User: How can a minibinder grip a patch of beta sheet where nonpolar side chains lie beside charged glutamates? The target is a VOC family protein.

Target sequence: MAEFPAPREGIVLTHFVVSDDVERARRFYTDVLGGETVYAGEPSIVALANSWIIINVGGGPTDDKPTVTLETPRDPDRVSSFLNIRVADMQAVYTEWSARGAEFLTPPKEHEAEIRCYIRDPDGHLIEVGQTTRAL

Starting binder: SNEEKIVSQSQFLAMYFGGDDKMLIDAQAQLAKKMNPKEIEIAKNALKEYAKKYGAKFDADEIMKKAVEKAAQ

Structure prediction before any mutation:
Amino acid sequence: MAEFPAPREGIVLTHFVVSDDVERARRFYTDVLGGETVYAGEPSIVALANSWIIINVGGGPTDDKPTVTLETPRDPDRVSSFLNIRVADMQAVYTEWSARGAEFLTPPKEHEAEIRCYIRDPDGHLIEVGQTTRAL
Amino acid sequence: SNEEKIVSQSQFLAMYFGGDDKMLIDAQAQLAKKMNPKEIEIAKNALKEYAKKYGAKFDADEIMKKAVEKAAQ
């Protein structure tokens, strides 16, 4: 099992998702993707692999982001960023996560340096699942 | 290991909720419901180590005492 990359002291990366139904989203990241609930609330926190998924409701502007509204995707087919999950065995993950209810956009597709496919979480956030097949 | 998991989860909660004692107590109480006394001690020490390393202002002994009390309710 690979160790978590050497941490830069005092820095932790997490992935935040806006949800219209925080409990439904939490169950996806635990029951489908195999994460573990750290806190069930608003926000909810799920430990997933080497990081954490933070899930909370959206909201309008605040004084620290006065022009920014947090919302779920308005168009799930127009994506500016996504969670990228790297896996060691794509076929095993595809089979297991499909059996748990993940709806992949396609079966895994082979590319020159990786095998990859995509799912959406319950709120429409895109997730890439990829397996590196040669050193980059 | 289960001990490594408890340390990781407790320290993440300290990082995320450490500026809000009420939230930290509530979150640690949810974890404490699943812990035996040895595991509670591990979580408390993880909070102490986090606070020492990063200068957090919460009192780990008080946080865990209140979390255990809340978990028992």

Advisor: It has to cover nonpolar surface while leaving charged groups with water or a polar partner. The starting design meets the site with helices 1 and 2. All structures and binding effects here are inferred by computation, not observed. Each mutant carries substitutions in the binder and is compared with the parent sequence, the best design so far.

User: What does Phe12Ile do?

Advisor: Phe12, on helix 1, rests against target Thr14, Ile45 and Trp52. The mutant is predicted to bind much more weakly, with no reliable placement. A short, branched side chain probably cannot fill the ring's space.

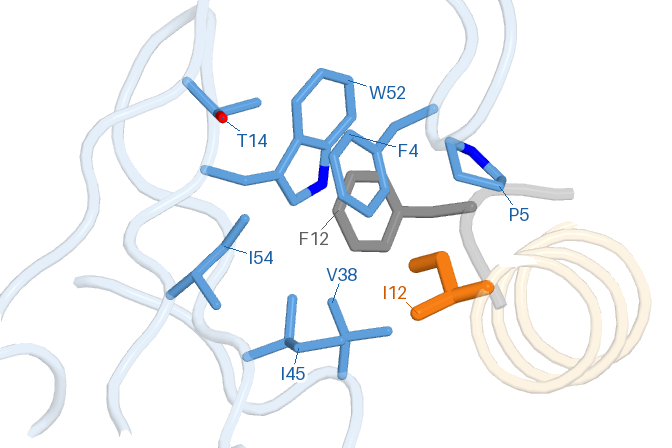
Phe12Ile near target Thr14, Ile45 and Trp52, with the old side chain gray, the new one orange and target residues blue. Dashes in these pictures mark polar contacts in a single prediction; the text counts only contacts that most of the models share.

User: And Phe12Met with Lys5Tyr?

Advisor: Lys5, also on helix 1, forms a salt bridge with target Glu36. This pair is predicted to bind more weakly, and its pose is uncertain. Losing either the charge or the ring could be responsible.

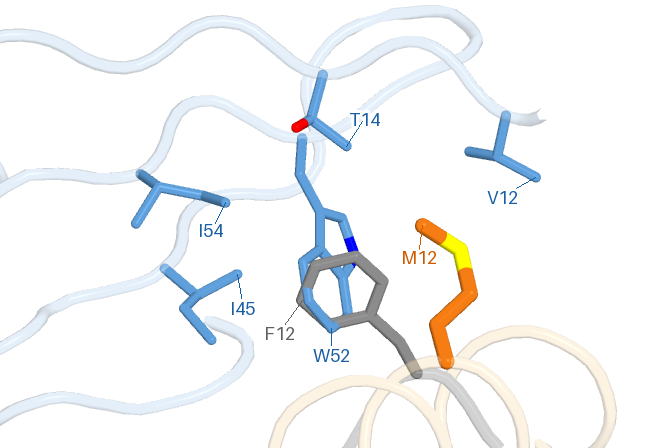
Phe12Met beside target Thr14, Ile45 and Trp52.

User: What if Phe12Met comes with Tyr54Ser?

Advisor: Tyr54, on helix 3, only grazes target Glu9. The prediction is much weaker binding, without a settled pose. Every mutant lacking Phe12 fares worse, suggesting that its ring matters, though methionine is never tested alone.

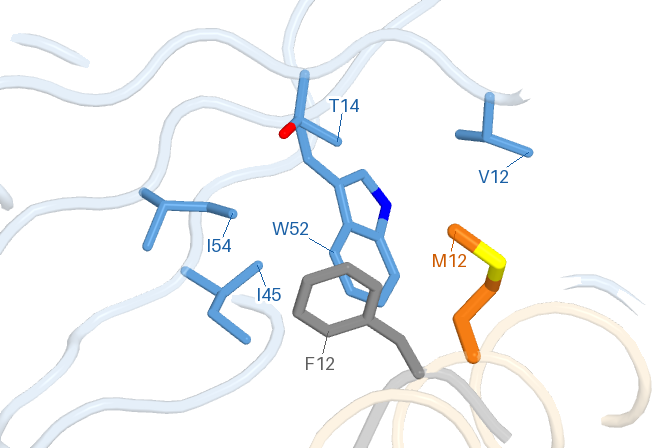
Phe12Met among target Val12, Ile45 and Ile54.

User: How about Tyr16Ile with Gln30Trp?

Advisor: Tyr16, on helix 1, covers target Ile45 and Ile54. Gln30, on helix 2, touches target Tyr39 and hydrogen-bonds to the backbone of target Ala40. The mutant is expected to bind far more weakly. No dependable pose emerges, and lost ring packing or a lost hydrogen bond could contribute.

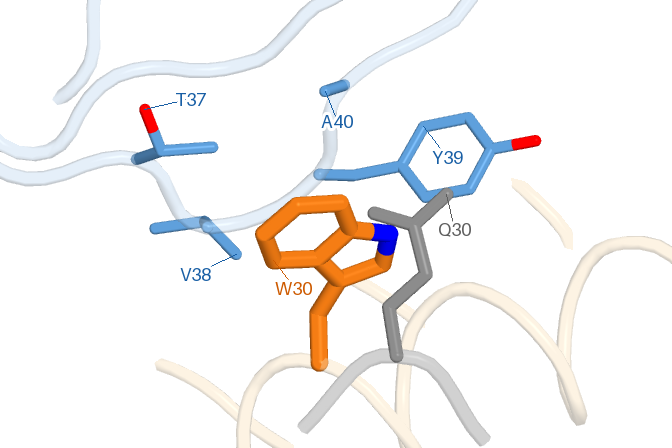
Gln30Trp beside target Val38, Tyr39 and Ala40.

User: What about Lys70Leu?

Advisor: Lys70, on helix 4, has no lasting contact with the target. This mutant is predicted to bind more tightly and becomes the parent sequence. Leucine makes no steady contact either. Binder Lys53 now touches target Glu9, but the contacts do not explain how the substitution helps.

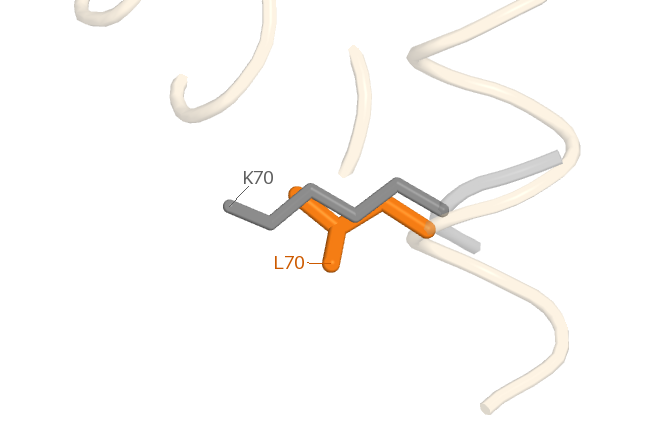
Lys70Leu, with no target residue close enough to draw.

User: And Lys33Glu with Tyr54Trp?

Advisor: Lys33, on helix 2, is off the interface, while Tyr54 brushes target Glu9 and Gly10. Predicted binding is tighter, so both substitutions are kept. Trp54 lies against those two loop residues, and binder Phe12, Met15 and Tyr16 gain contacts with target Val12, Gly10 and Pro43, respectively. The larger ring plausibly reaches the loop better, although Glu33 may contribute without touching the target.

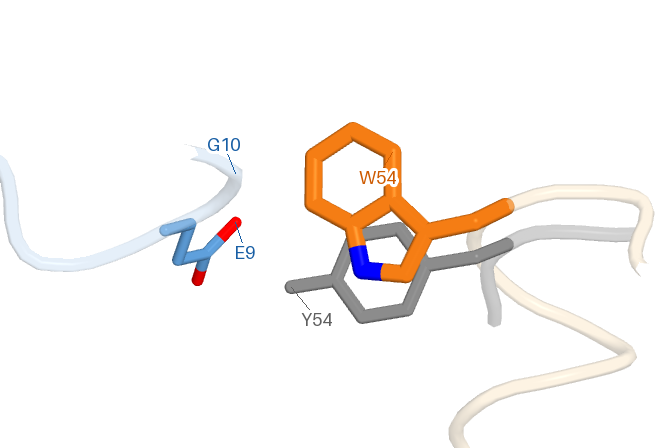
Tyr54Trp beside target Glu9 and Gly10.

User: What does Trp54Phe do?

Advisor: It replaces the indole lying on target Glu9 and Gly10, and the mutant is predicted to bind more weakly. Phenylalanine only skims target Pro7 and Gly10. Binder Lys53 loses its salt bridge to target Glu9, and binder Tyr16 leaves target Pro43. Like tyrosine, phenylalanine seems too small to cover this loop.

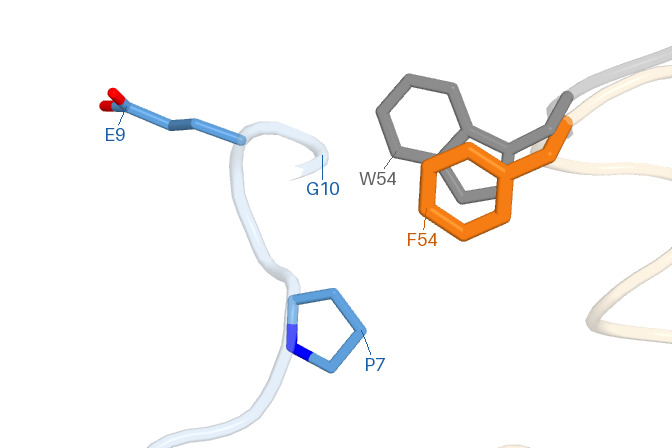
Trp54Phe near target Pro7, Glu9 and Gly10.

User: How does Phe17Asn with Lys53Leu fare?

Advisor: Phe17, on helix 1, contacts target Tyr39, Pro43 and Ile45, while Lys53, on helix 3, pairs with target Glu9. Computed binding is much weaker, with no trustworthy pose. A nonpolar ring and a charge disappear together, so their effects cannot be separated.

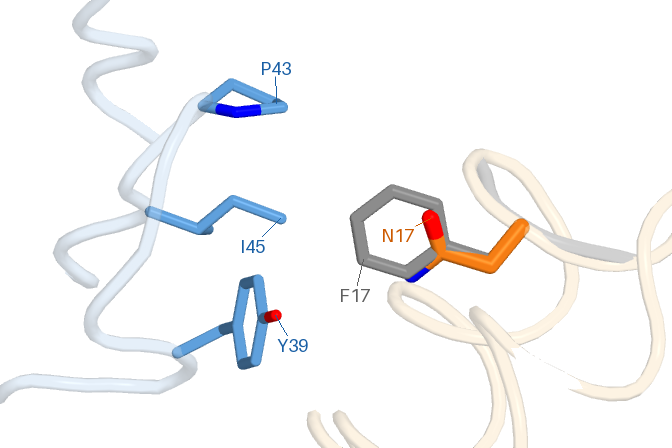
Phe17Asn, laid onto the parent's pose, near target Tyr39, Pro43 and Ile45.

User: And Leu13Tyr?

Advisor: Leu13, on helix 1, sits against target Val38. With tyrosine, the design is predicted to bind far more weakly and cannot be placed reliably. The longer, polar-tipped ring probably crowds a space suited to leucine.

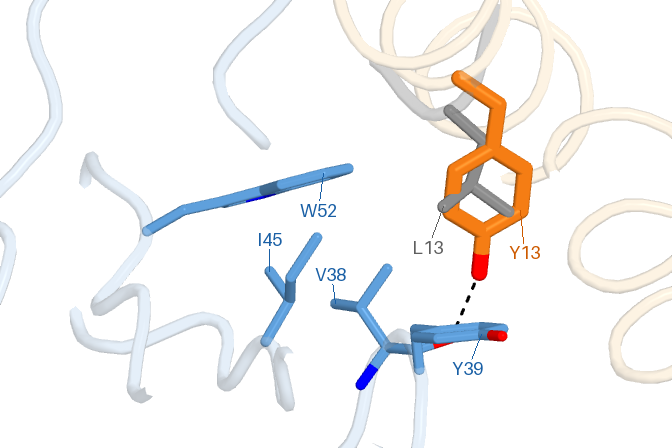
Leu13Tyr among target Val38, Tyr39, Ile45 and Trp52.

User: What about Asp26Met with Gln30Ser?

Advisor: Asp26, on helix 2, lightly touches target Tyr39, while Gln30 meets target Tyr39 and Ala40 and bonds to the latter's backbone. Much weaker binding is predicted, and the pose is unresolved. Serine may be too short for that hydrogen bond, though methionine could also hurt.

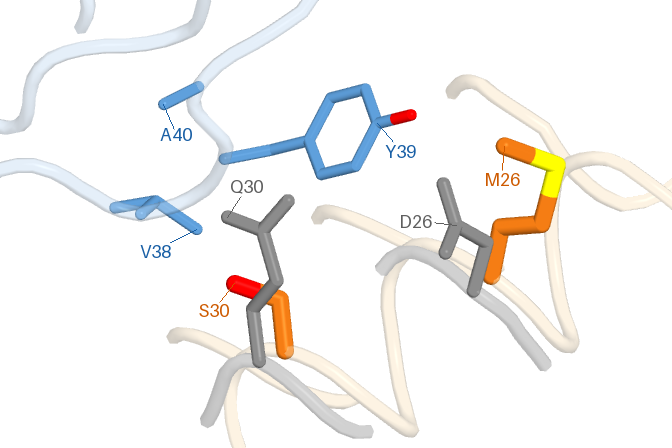
Gln30Ser and Asp26Met near target Val38, Tyr39 and Ala40.

User: And Gln30Phe alone?

Advisor: This replaces the same glutamine at target Tyr39 and Ala40, and the mutant is expected to bind much more weakly. The ring spreads along target Thr37 through Ala40 but cannot make the hydrogen bond, while binder Met15 and Tyr16 lose target Gly10 and Pro43. Broader packing apparently cannot replace a polar partner for the backbone.

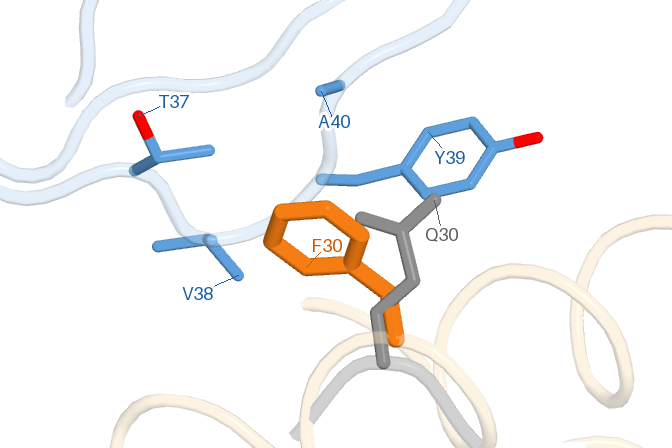
Gln30Phe beside target Thr37, Val38, Tyr39 and Ala40.

User: What happens with Gln9Tyr and Lys52Glu?

Advisor: Gln9, on helix 1, touches target Val38 and Trp52, whereas Lys52, on helix 3, has no steady target partner. The pair is predicted to bind more tightly and joins the parent sequence. Tyr9 keeps both contacts, adds target Ala47 and Glu36, and hydrogen-bonds to that glutamate. Binder Met15, Tyr16 and Leu31 lose target Gly10, Pro43 and Val38, respectively. A ring with a hydroxyl plausibly suits this mixed surface, but Glu52, still off the interface, may share the credit.

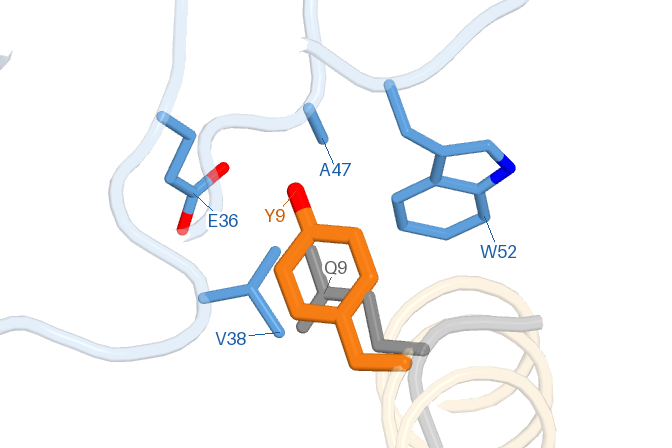
Gln9Tyr among target Glu36, Val38, Ala47 and Trp52.

User: How about Lys5Arg?

Advisor: Lys5 lies against target Glu36 and pairs with its charge. Predicted binding is essentially unchanged, so lysine stays. Arginine preserves the salt bridge, and binder Asp26 gains contact with target Tyr39. Either positive side chain seems to serve.

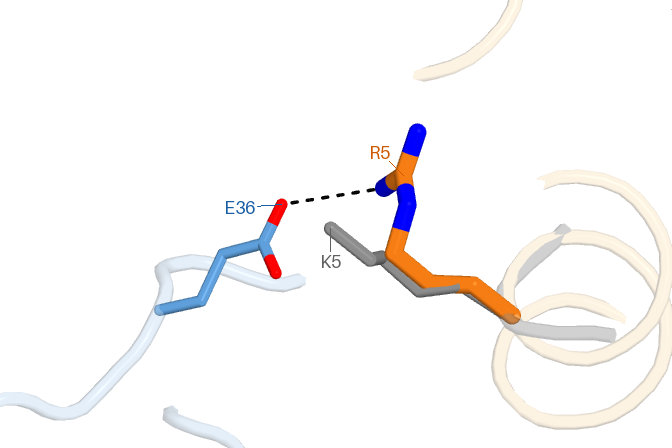
Lys5Arg beside target Glu36.

User: And Phe17Lys with Gln30Asp?

Advisor: Phe17 covers target Tyr39, Pro43 and Ile45, and Gln30 bonds to the backbone of target Ala40. The mutant is modelled as binding far more weakly, with no clear pose. Burying lysine's charge could be costly, as could shortening the hydrogen-bonding side chain.

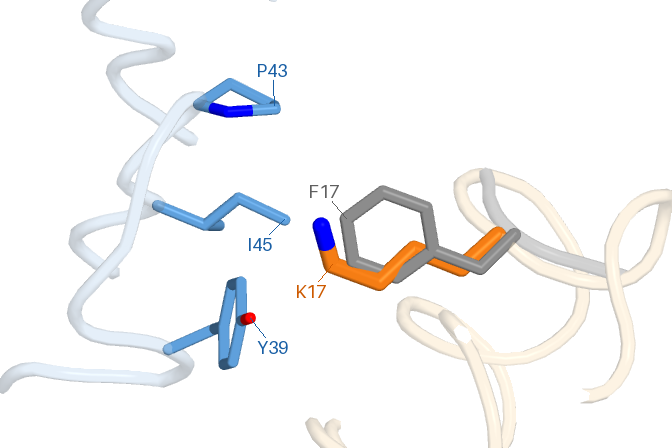
Phe17Lys, laid onto the parent's pose, near target Tyr39, Pro43 and Ile45.

User: What do Ala27Met and Lys53Arg do?

Advisor: Ala27, on helix 2, touches target Tyr39, and Lys53 pairs with target Glu9. Together they give much weaker predicted binding. Arg53 keeps the salt bridge, while Met27 reaches target Tyr39, Pro43 and Ile45, and binder Phe17 and Met23 lose that tyrosine. Methionine may crowd its neighbours, though its effect is not isolated.

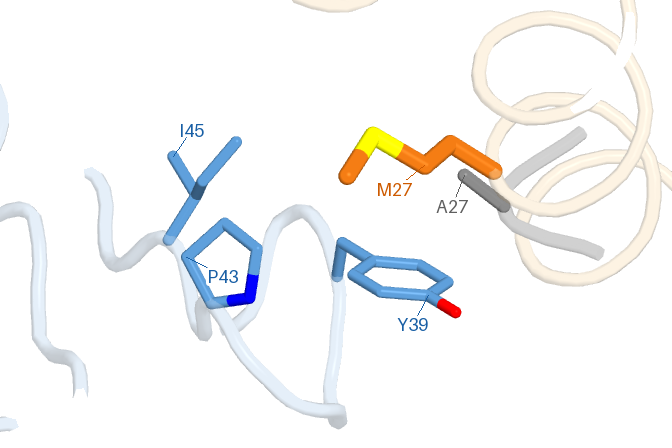
Ala27Met near target Tyr39, Pro43 and Ile45.

User: And Met23Trp with Ala27Val?

Advisor: Both original residues sit on helix 2 against target Tyr39. This mutant is predicted to bind more weakly. Val27 retains the contact, Trp23 meets target Pro43 instead, and binder Phe17 loses target Tyr39 and Ile45. Added bulk again seems to disturb the packing.

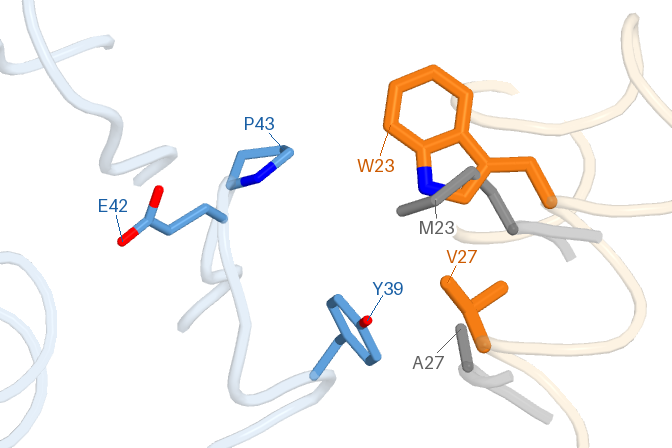
Met23Trp and Ala27Val near target Tyr39, Glu42 and Pro43.

User: What about Tyr9Arg with Leu31Lys?

Advisor: Tyr9 spans target Glu36, Val38, Ala47 and Trp52, while Leu31, on helix 2, just reaches target Val38. Binding is predicted to be far weaker. The binder shifts, neither new residue holds a contact, and binder Lys5 stops packing against target Glu36. Losing the tyrosine is a likely cause, but Lys31 may contribute.

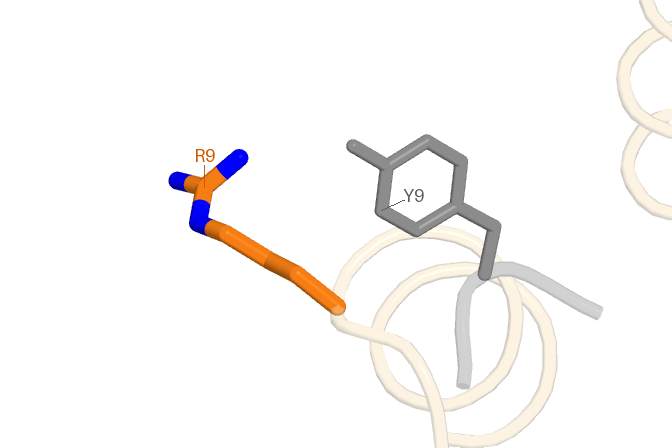
Tyr9Arg, with the old binder laid onto the new pose and no target residue close enough to draw.

User: Which design is best overall, and what does this target want?

Advisor: The best carries Gln9Tyr, Lys33Glu, Lys52Glu, Tyr54Trp and Lys70Leu. It is predicted to bind much more tightly than the start, with a confidently modelled interface.

Final binder: SNEEKIVSYSQFLAMYFGGDDKMLIDAQAQLAEKMNPKEIEIAKNALKEYAEKWGAKFDADEIMKKAVELAAQ

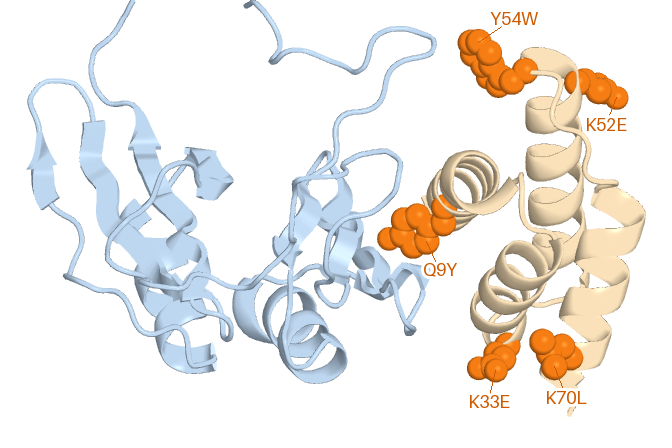
The final complex, with the target pale blue, the binder pale orange and substituted side chains as orange spheres.

The predictions favor a largely aromatic face on binder helix 1: Phe12, Tyr16 and Phe17 around target Ile45, Leu13 on target Val38, and Tyr9 offering its hydroxyl to target Glu36. On helix 2, they favor Met23 and a small Ala27 against target Tyr39, with Gln30 bonding to the target backbone. At the edges, binder Trp54 covers the loop at target Glu9 and Gly10, while positive side chains at binder positions 5 and 53 pair with target Glu36 and Glu9.

Single substitutions argue against isoleucine at binder position 12, tyrosine at 13, and phenylalanine at 30 or 54. Less directly, paired substitutions argue against polar or charged residues at 17, arginine at 9, and extra bulk at 23 and 27.